# A nanobody against a Dermatophilus congolensis nucleotidyltransferase domain protein

The target was the polymerase beta nucleotidyltransferase domain-containing protein from Dermatophilus congolensis.

Target sequence: MATVTQTMHQLQNPQLTSTLRDLCVEHEIALLMLHGTCVTSTTDAPRLDLAYLPAHSNIDHLRVVTAFLAILPTERLDIIALNWDDPIAAHTAFENGRPLYENEPNLFTTLRHQAAIDYAHSHWLHDFTLPTRTPYWEA

Starting nanobody, numbered sequentially rather than by an antibody scheme: DVQLVESGGGVVQPGGSLRLSCVASGYTLSNNFMGWYRQAPGKEREKVAHIGGEGGTSYADSAKGRFTISRDESKNTVYLQMNSLRPEDTAAYYCRATVNPGGGEYWGQGTLVTVSS

This is the structural model for those sequences.
């Protein structure tokens, strides 16, 4: 098992990143990104934080997580599906995020801007400020 | 709303080729995941191929090396080129699309492929 730092370095390897892209296409993952301290500090991160956005709501999350656990070489791996119901957490993840796979050009940047807008509106605590409140992936 | 229409199925001899087409209407499906599935009589529907918005592909083991999925965004169309066809490829073939992000899952009505002498 590799350290978090060693795994972060291995993510520059085209073979590993190609395998991650293949899994995203297989499981229809629209965005895969790193986030948290593994992005902001490469020398001392306590875990590798991975976040994904499925293309549709009818996804087998257990299968997705199992597939990523099987190919990433670190013992301290945390994998979450992005949760737009928590605008503070979403904003934090994107602000310290680094995309590994995007199903369309600039998807990360687009969603980062959307998360920032949702975060700015979170102080309103108004139901109508968040129309529908349907999670982005369930629309 | 979104409608998917498959075409190009037919009867072909073993070793032959067919190209299936799936035309989308109701939305522009640029950058969406699209794919082909098939269902033989008495079997469950199974994945044949997926294509992602950036052009990456994924194939079932039974299709690798023989089938090619591709997309023509100008025609809002996804293709499945099927070469070296075998009798076990006989099935109804269905086009599938997912609308990114937060969209639904859509299926076509299917096109029949029969491989027999």

All structures here were modeled, so read every effect on binding as a prediction rather than a measurement.

## CDR1 and CDR2 around the target's V25

The first trial made F33L in CDR1 of the starting design, our initial template. The phenylalanine lay against the target's V25, E28, I29, A30, A55 and N103. Honestly, the mutant looked like a big step backward in predicted binding. It could not be placed reliably on the target. Leucine is hydrophobic too, but probably lacked the broad, flat face needed to cover this patch.

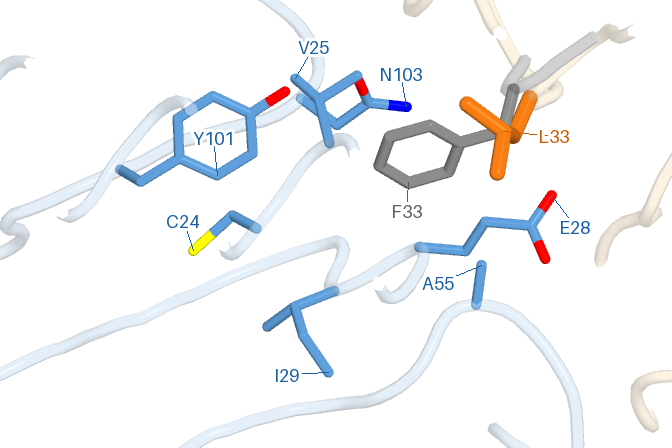
F33L laid onto the template's pose near the target's V25, E28, I29, A55 and N103, with the old side chain gray, the new one orange and target residues blue. Each close-up shows one of several predicted models, with close polar atoms joined by dashes; the text follows the consensus of the predictions, so the two can differ.

G52A added a methyl group in CDR2, where the glycine had only grazed the target's V25, Y101 and N103. The mutation seemed to enhance predicted affinity, and this variant became the template. Alanine rested against V25, while the binder's E54 gained a salt bridge to the target's R21 and a hydrogen bond to Y101. The binder's H50 traded its hydrogen bond to the target's E26 backbone for simple packing. The methyl likely filled a small gap and steadied the loop.

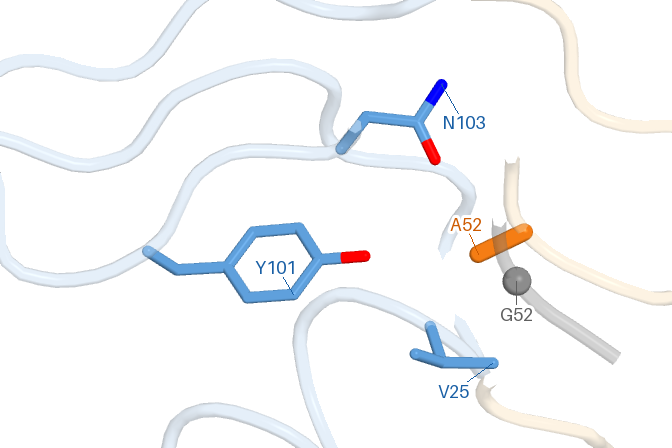
G52A beside the target's V25, Y101 and N103.

## The base of CDR3 and the central patch

R96N replaced a CDR3 arginine that formed a salt bridge with the target's E28 and a hydrogen bond with its H56. In this run, the mutation appeared to compromise predicted binding. Asparagine lost both bonds and hardly reached E28. The likely cost was leaving that carboxylate without a positive partner, since no other residue stepped in.

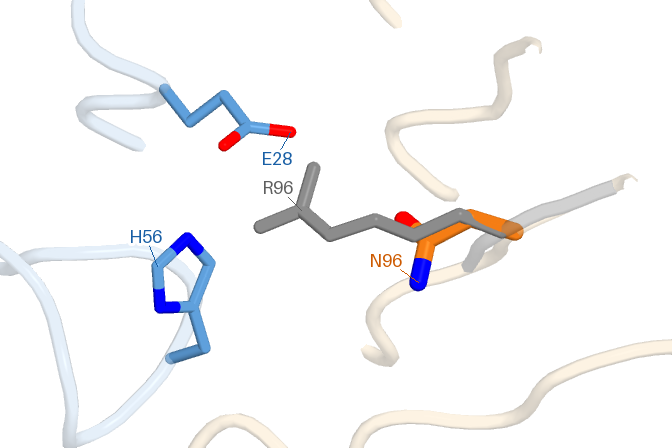
R96N with the target's E28 and H56.

S58G removed the side chain of a CDR2 serine that made only glancing contact with the target's V25 and E26. Compared with the template's, the variant's computed affinity was much lower. No dependable binding mode emerged. Such light contacts do not explain so large a loss, though an extra glycine may have loosened the strand leaving the loop.

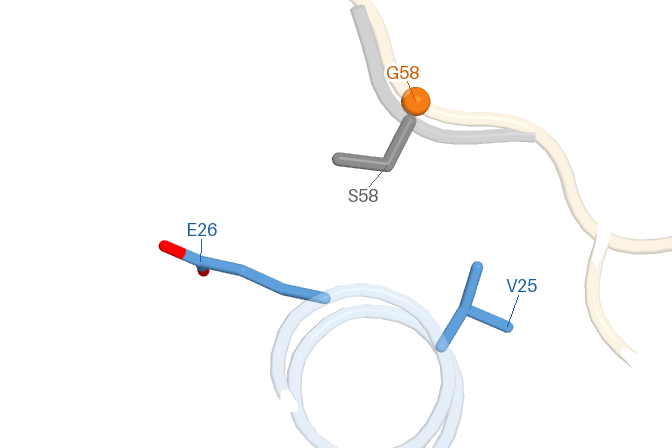
S58G superimposed on the template's pose, next to the target's V25 and E26.

F33K put a charge in place of the CDR1 ring, which now contacted the target's V25, E28, I29, A55 and N103. When it was introduced, modeled binding declined sharply. The complex had no well-defined arrangement. Even with E28 nearby, a thin, flexible lysine was presumably a poor substitute for a ring, and its charge would be costly to bury.

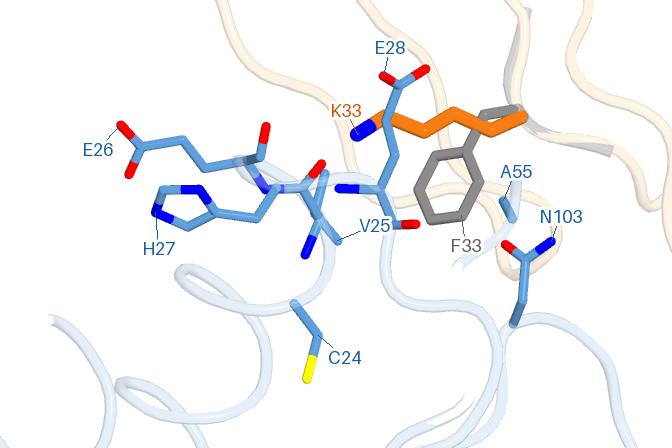
F33K overlaid on the template's pose, among target residues including V25, E26, E28, A55 and N103.

T57S trimmed a methyl from a CDR2 threonine that just brushed the target's V25. The predicted effect, judged against the template, was a reduction in binding. Serine brushed V25 in the same way, but over in CDR1 the backbone of N31 lost a hydrogen bond to the target's N103. The local contacts offered no explanation; perhaps the branched threonine helped hold CDR2 in shape.

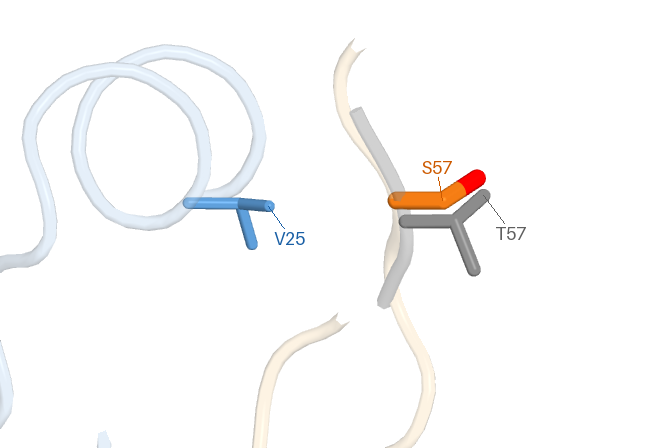
T57S near the target's V25.

F33P swapped the phenylalanine covering the target's V25, E28, I29, A55 and N103 for proline. Frankly, the model made this mutant look like a severe setback. It found no convincing position on the target. Proline gives up the aromatic surface, as leucine and lysine did, and may also have distorted the backbone.

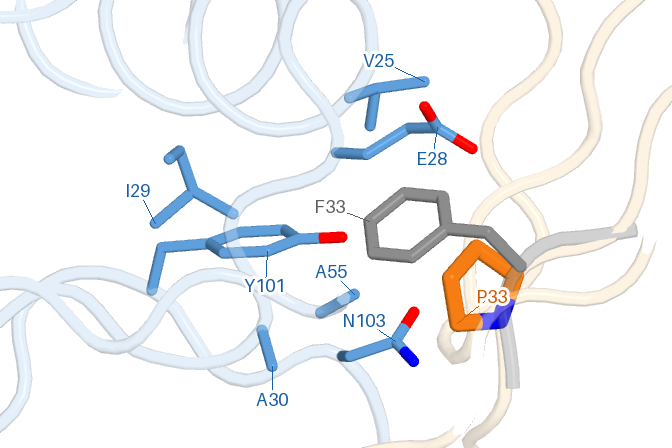
F33P placed on the template's pose, facing target residues including V25, E28, I29, A30 and A55.

## CDR3 near the target's L53 and H56

T98V exchanged a hydroxyl for a methyl on the CDR3 threonine that leaned against the target's H56. This seemed to diminish predicted affinity greatly. The nanobody adopted a different pose, with valine against the target's V65 and T66. Because the two side chains have nearly the same shape, the hydroxyl probably mattered, although it had made no hydrogen bond to the target.

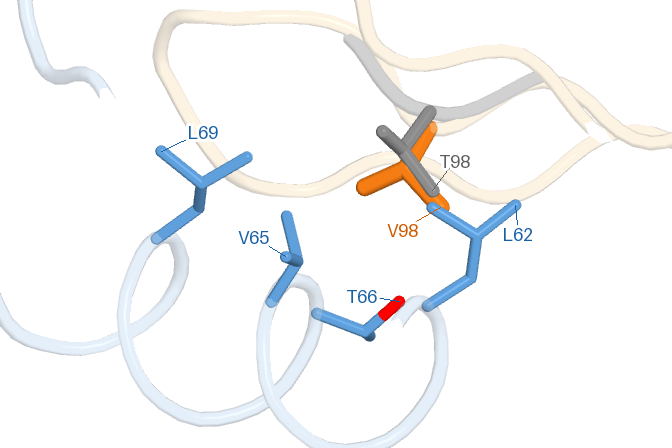
T98V, with the previous binder laid onto the new pose by the target's L62, V65, T66 and L69.

P101L changed a CDR3 proline that lay at the very edge of contact with the target's L53 and L111. By the calculation, the mutation appeared neutral for binding, and the proline stayed. Leucine nestled against the target's W84 and L111. That added hydrophobic contact may have been offset by the loss of proline's rigidity.

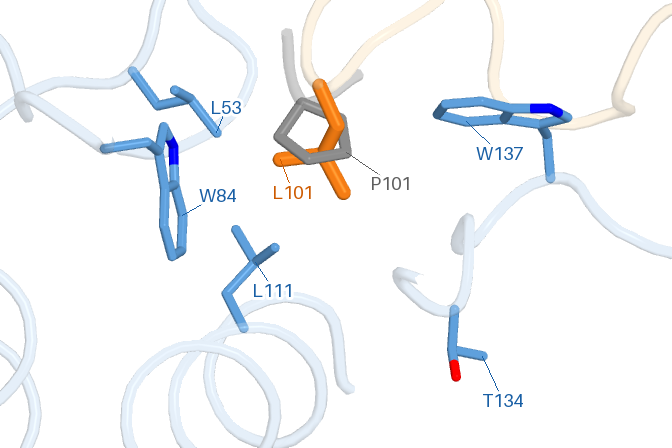
P101L among the target's L53, W84, L111, T134 and W137.

## The CDR2 turn by the target's R21 and Y101

G56P altered a CDR2 glycine that skimmed the target's R21 and V25. The variant's predicted affinity was far below the template's. Its placement on the target became uncertain. Glycine can take backbone angles that proline cannot, so the turn presenting the binder's E54 was probably disrupted.

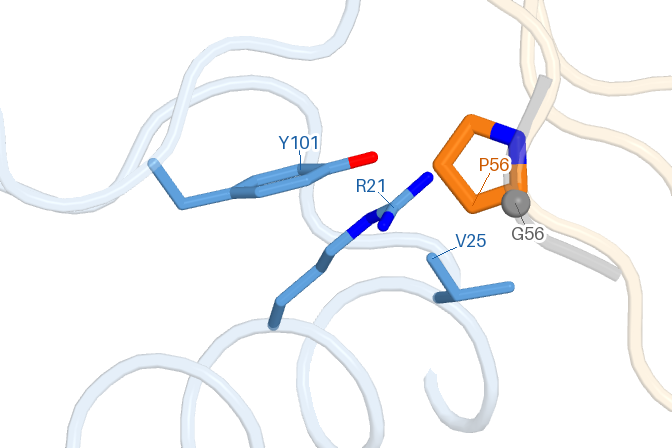
G56P mapped onto the template's pose, near the target's R21, V25 and Y101.

E54W replaced that well-connected glutamate. It formed a salt bridge with the target's R21, hydrogen-bonded to Y101, lay against Y101 and N103, and paired backbone to backbone with N103. With tryptophan introduced, computed binding fell steeply. The model settled on no trustworthy complex. An indole cannot balance the arginine's charge, and its bulk may have pushed the backbones apart.

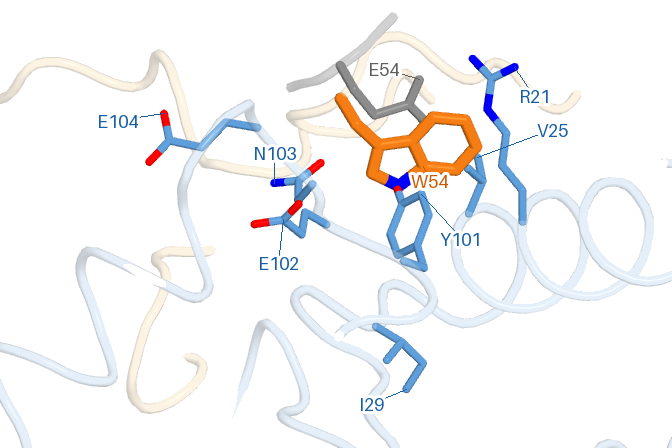
E54W set on the template's pose, with target residues including R21, Y101, E102 and N103.

## Side chains facing the target's E28

R96Q substituted glutamine for the CDR3 arginine bonded to the target's E28 and H56. Against the template, the predicted effect on binding was neutral, and arginine was kept. Glutamine made only marginal contact with E28, but the binder's framework K47 formed a new salt bridge to it. That compensation, absent with asparagine, suggested that E28 needed a positive partner but could accept one from another position.

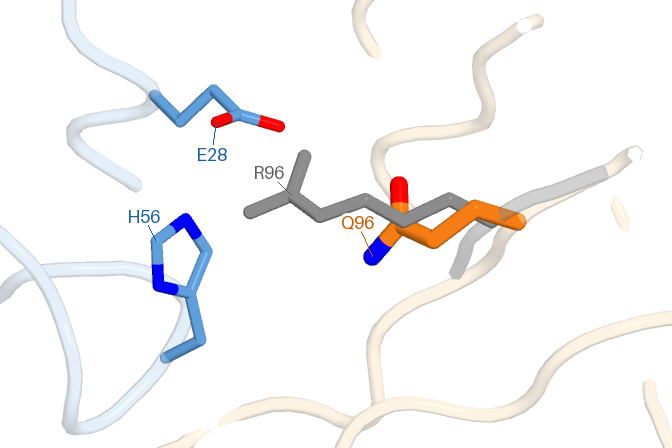
R96Q alongside the target's E28 and H56.

F33W enlarged the CDR1 ring lying over the target's V25, E28, I29, A55 and N103. In predicted binding, the mutant honestly looked like a wash, so the template was unchanged. Tryptophan kept these contacts except I29, and the binder's H50 came away from the target's E26. Given the leucine, lysine and proline results, an aromatic face seemed to be the requirement, with nothing gained from extra size.

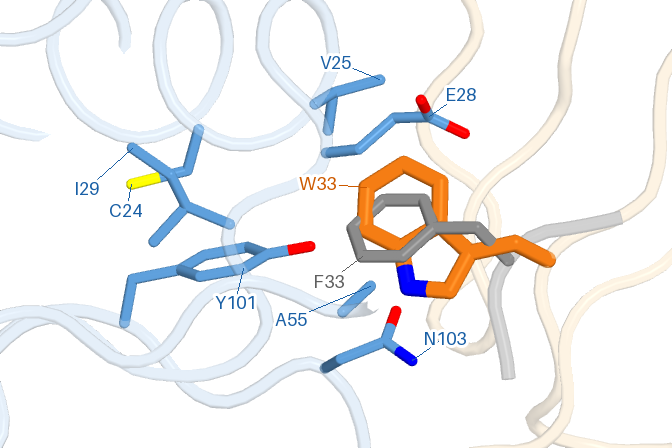
F33W against target residues including V25, E28, I29, A55 and N103.

## CDR3 along the target's P54 to S57

G103Q gave a side chain to a CDR3 glycine that hovered near the target's A55, H56 and S57. It seemed to strengthen modeled binding and was carried into the template. The backbone of Q103 now hydrogen-bonded to both the backbone and the side chain of S57. The binder's G102 paired with the target's P54 backbone, and its P101 settled against the target's A30. Since the new bonds came from the binder's main chain, glutamine probably helped by favoring a suitable loop conformation.

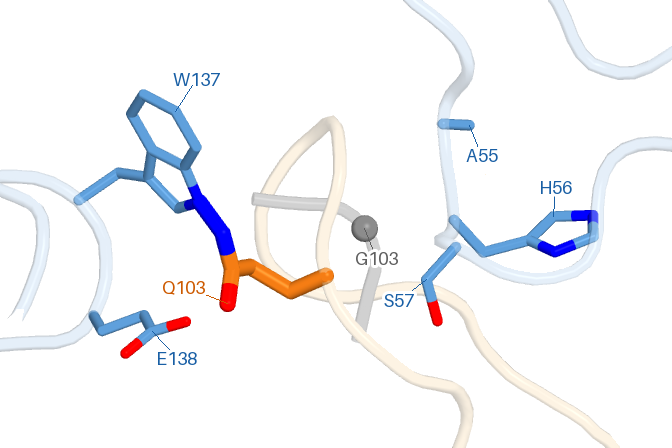
G103Q with the target's A55, H56, S57, W137 and E138.

T98S removed the methyl from the CDR3 threonine, which now rested on the target's A55 and H56. The run predicted weaker binding for this mutant. Serine kept the same neighbors, so no lost contact accounted for the drop. Taken with the valine result, this suggested that both of threonine's groups were useful, perhaps the methyl for a snug fit and the hydroxyl for local structure.

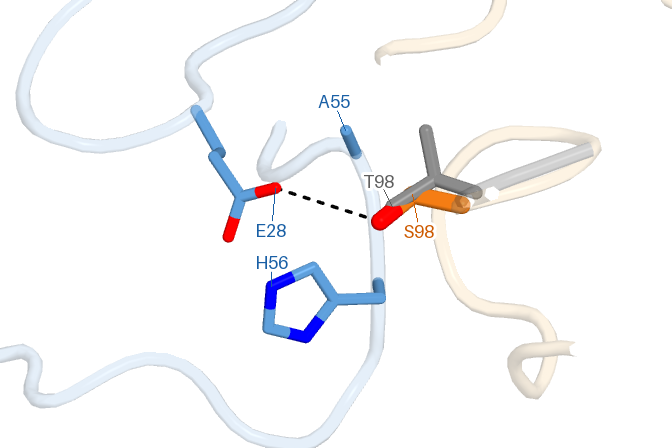
T98S beside the target's E28, A55 and H56.

G104K placed lysine at a CDR3 glycine in faint contact with the target's H56 and S57. The variant's expected affinity was about the same as the template's, and it was not adopted. Lysine made no consistent contact with the target. The binder's Q103 gained a hydrogen bond to the target's P54 backbone and contact with A55 and H56. Meanwhile, its G102 lost the pairing with P54, and its P101 left the target's A30 and L53. The gains and losses apparently canceled.

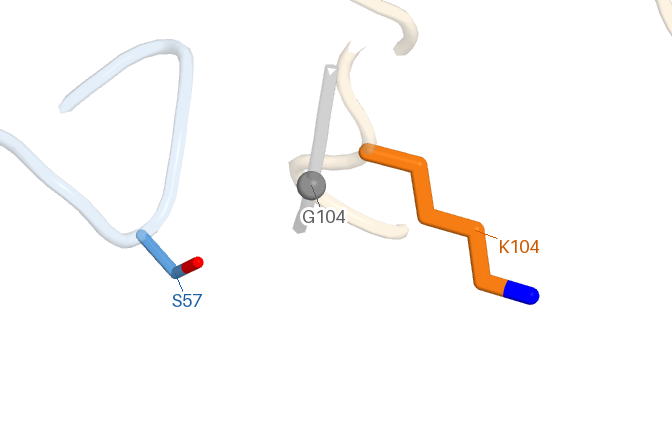
G104K near the target's S57.

## The resulting interface

The best design carried G52A and G103Q. It was predicted to bind far better than the starting nanobody, although its modeled interface was only moderately certain.

Final sequence: DVQLVESGGGVVQPGGSLRLSCVASGYTLSNNFMGWYRQAPGKEREKVAHIAGEGGTSYADSAKGRFTISRDESKNTVYLQMNSLRPEDTAAYYCRATVNPGQGEYWGQGTLVTVSS

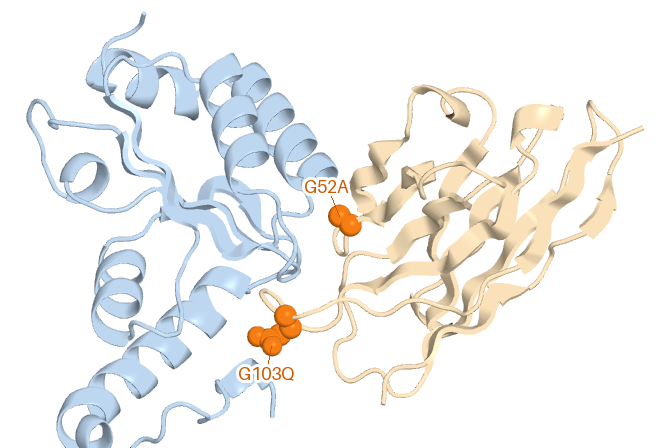
The whole final complex, with the target pale blue, the binder pale orange and the side chains that differ from the start as orange spheres.

At the center, the predictions favored an aromatic residue at binder position 33, either phenylalanine or tryptophan, over the target's V25, E28, A55 and N103. In CDR2 they favored alanine over glycine at 52, against the target's V25, and glutamate at 54 to engage its R21 and Y101. The backbones of the binder's G53 and E54 bonded to the target's N103, and its H50 to the backbone of the target's V25.

The target's E28 appeared to want a positive partner, supplied by the binder's R96 or, in one variant, K47. In CDR3 the models preferred threonine at 98, against the target's A55 and H56, and glutamine over glycine at 103, with the loop's backbone bonded to the target's P54 and S57. Binder positions 101 and 104 tolerated the substitutions tried, without benefit.

The predictions argued against nonaromatic residues at binder position 33, tryptophan at 54, valine or serine at 98, and leaving the target's E28 unpaired. They also disfavored proline at 56, serine at 57 and glycine at 58, where residues that hardly met the target may still have shaped the loop that did.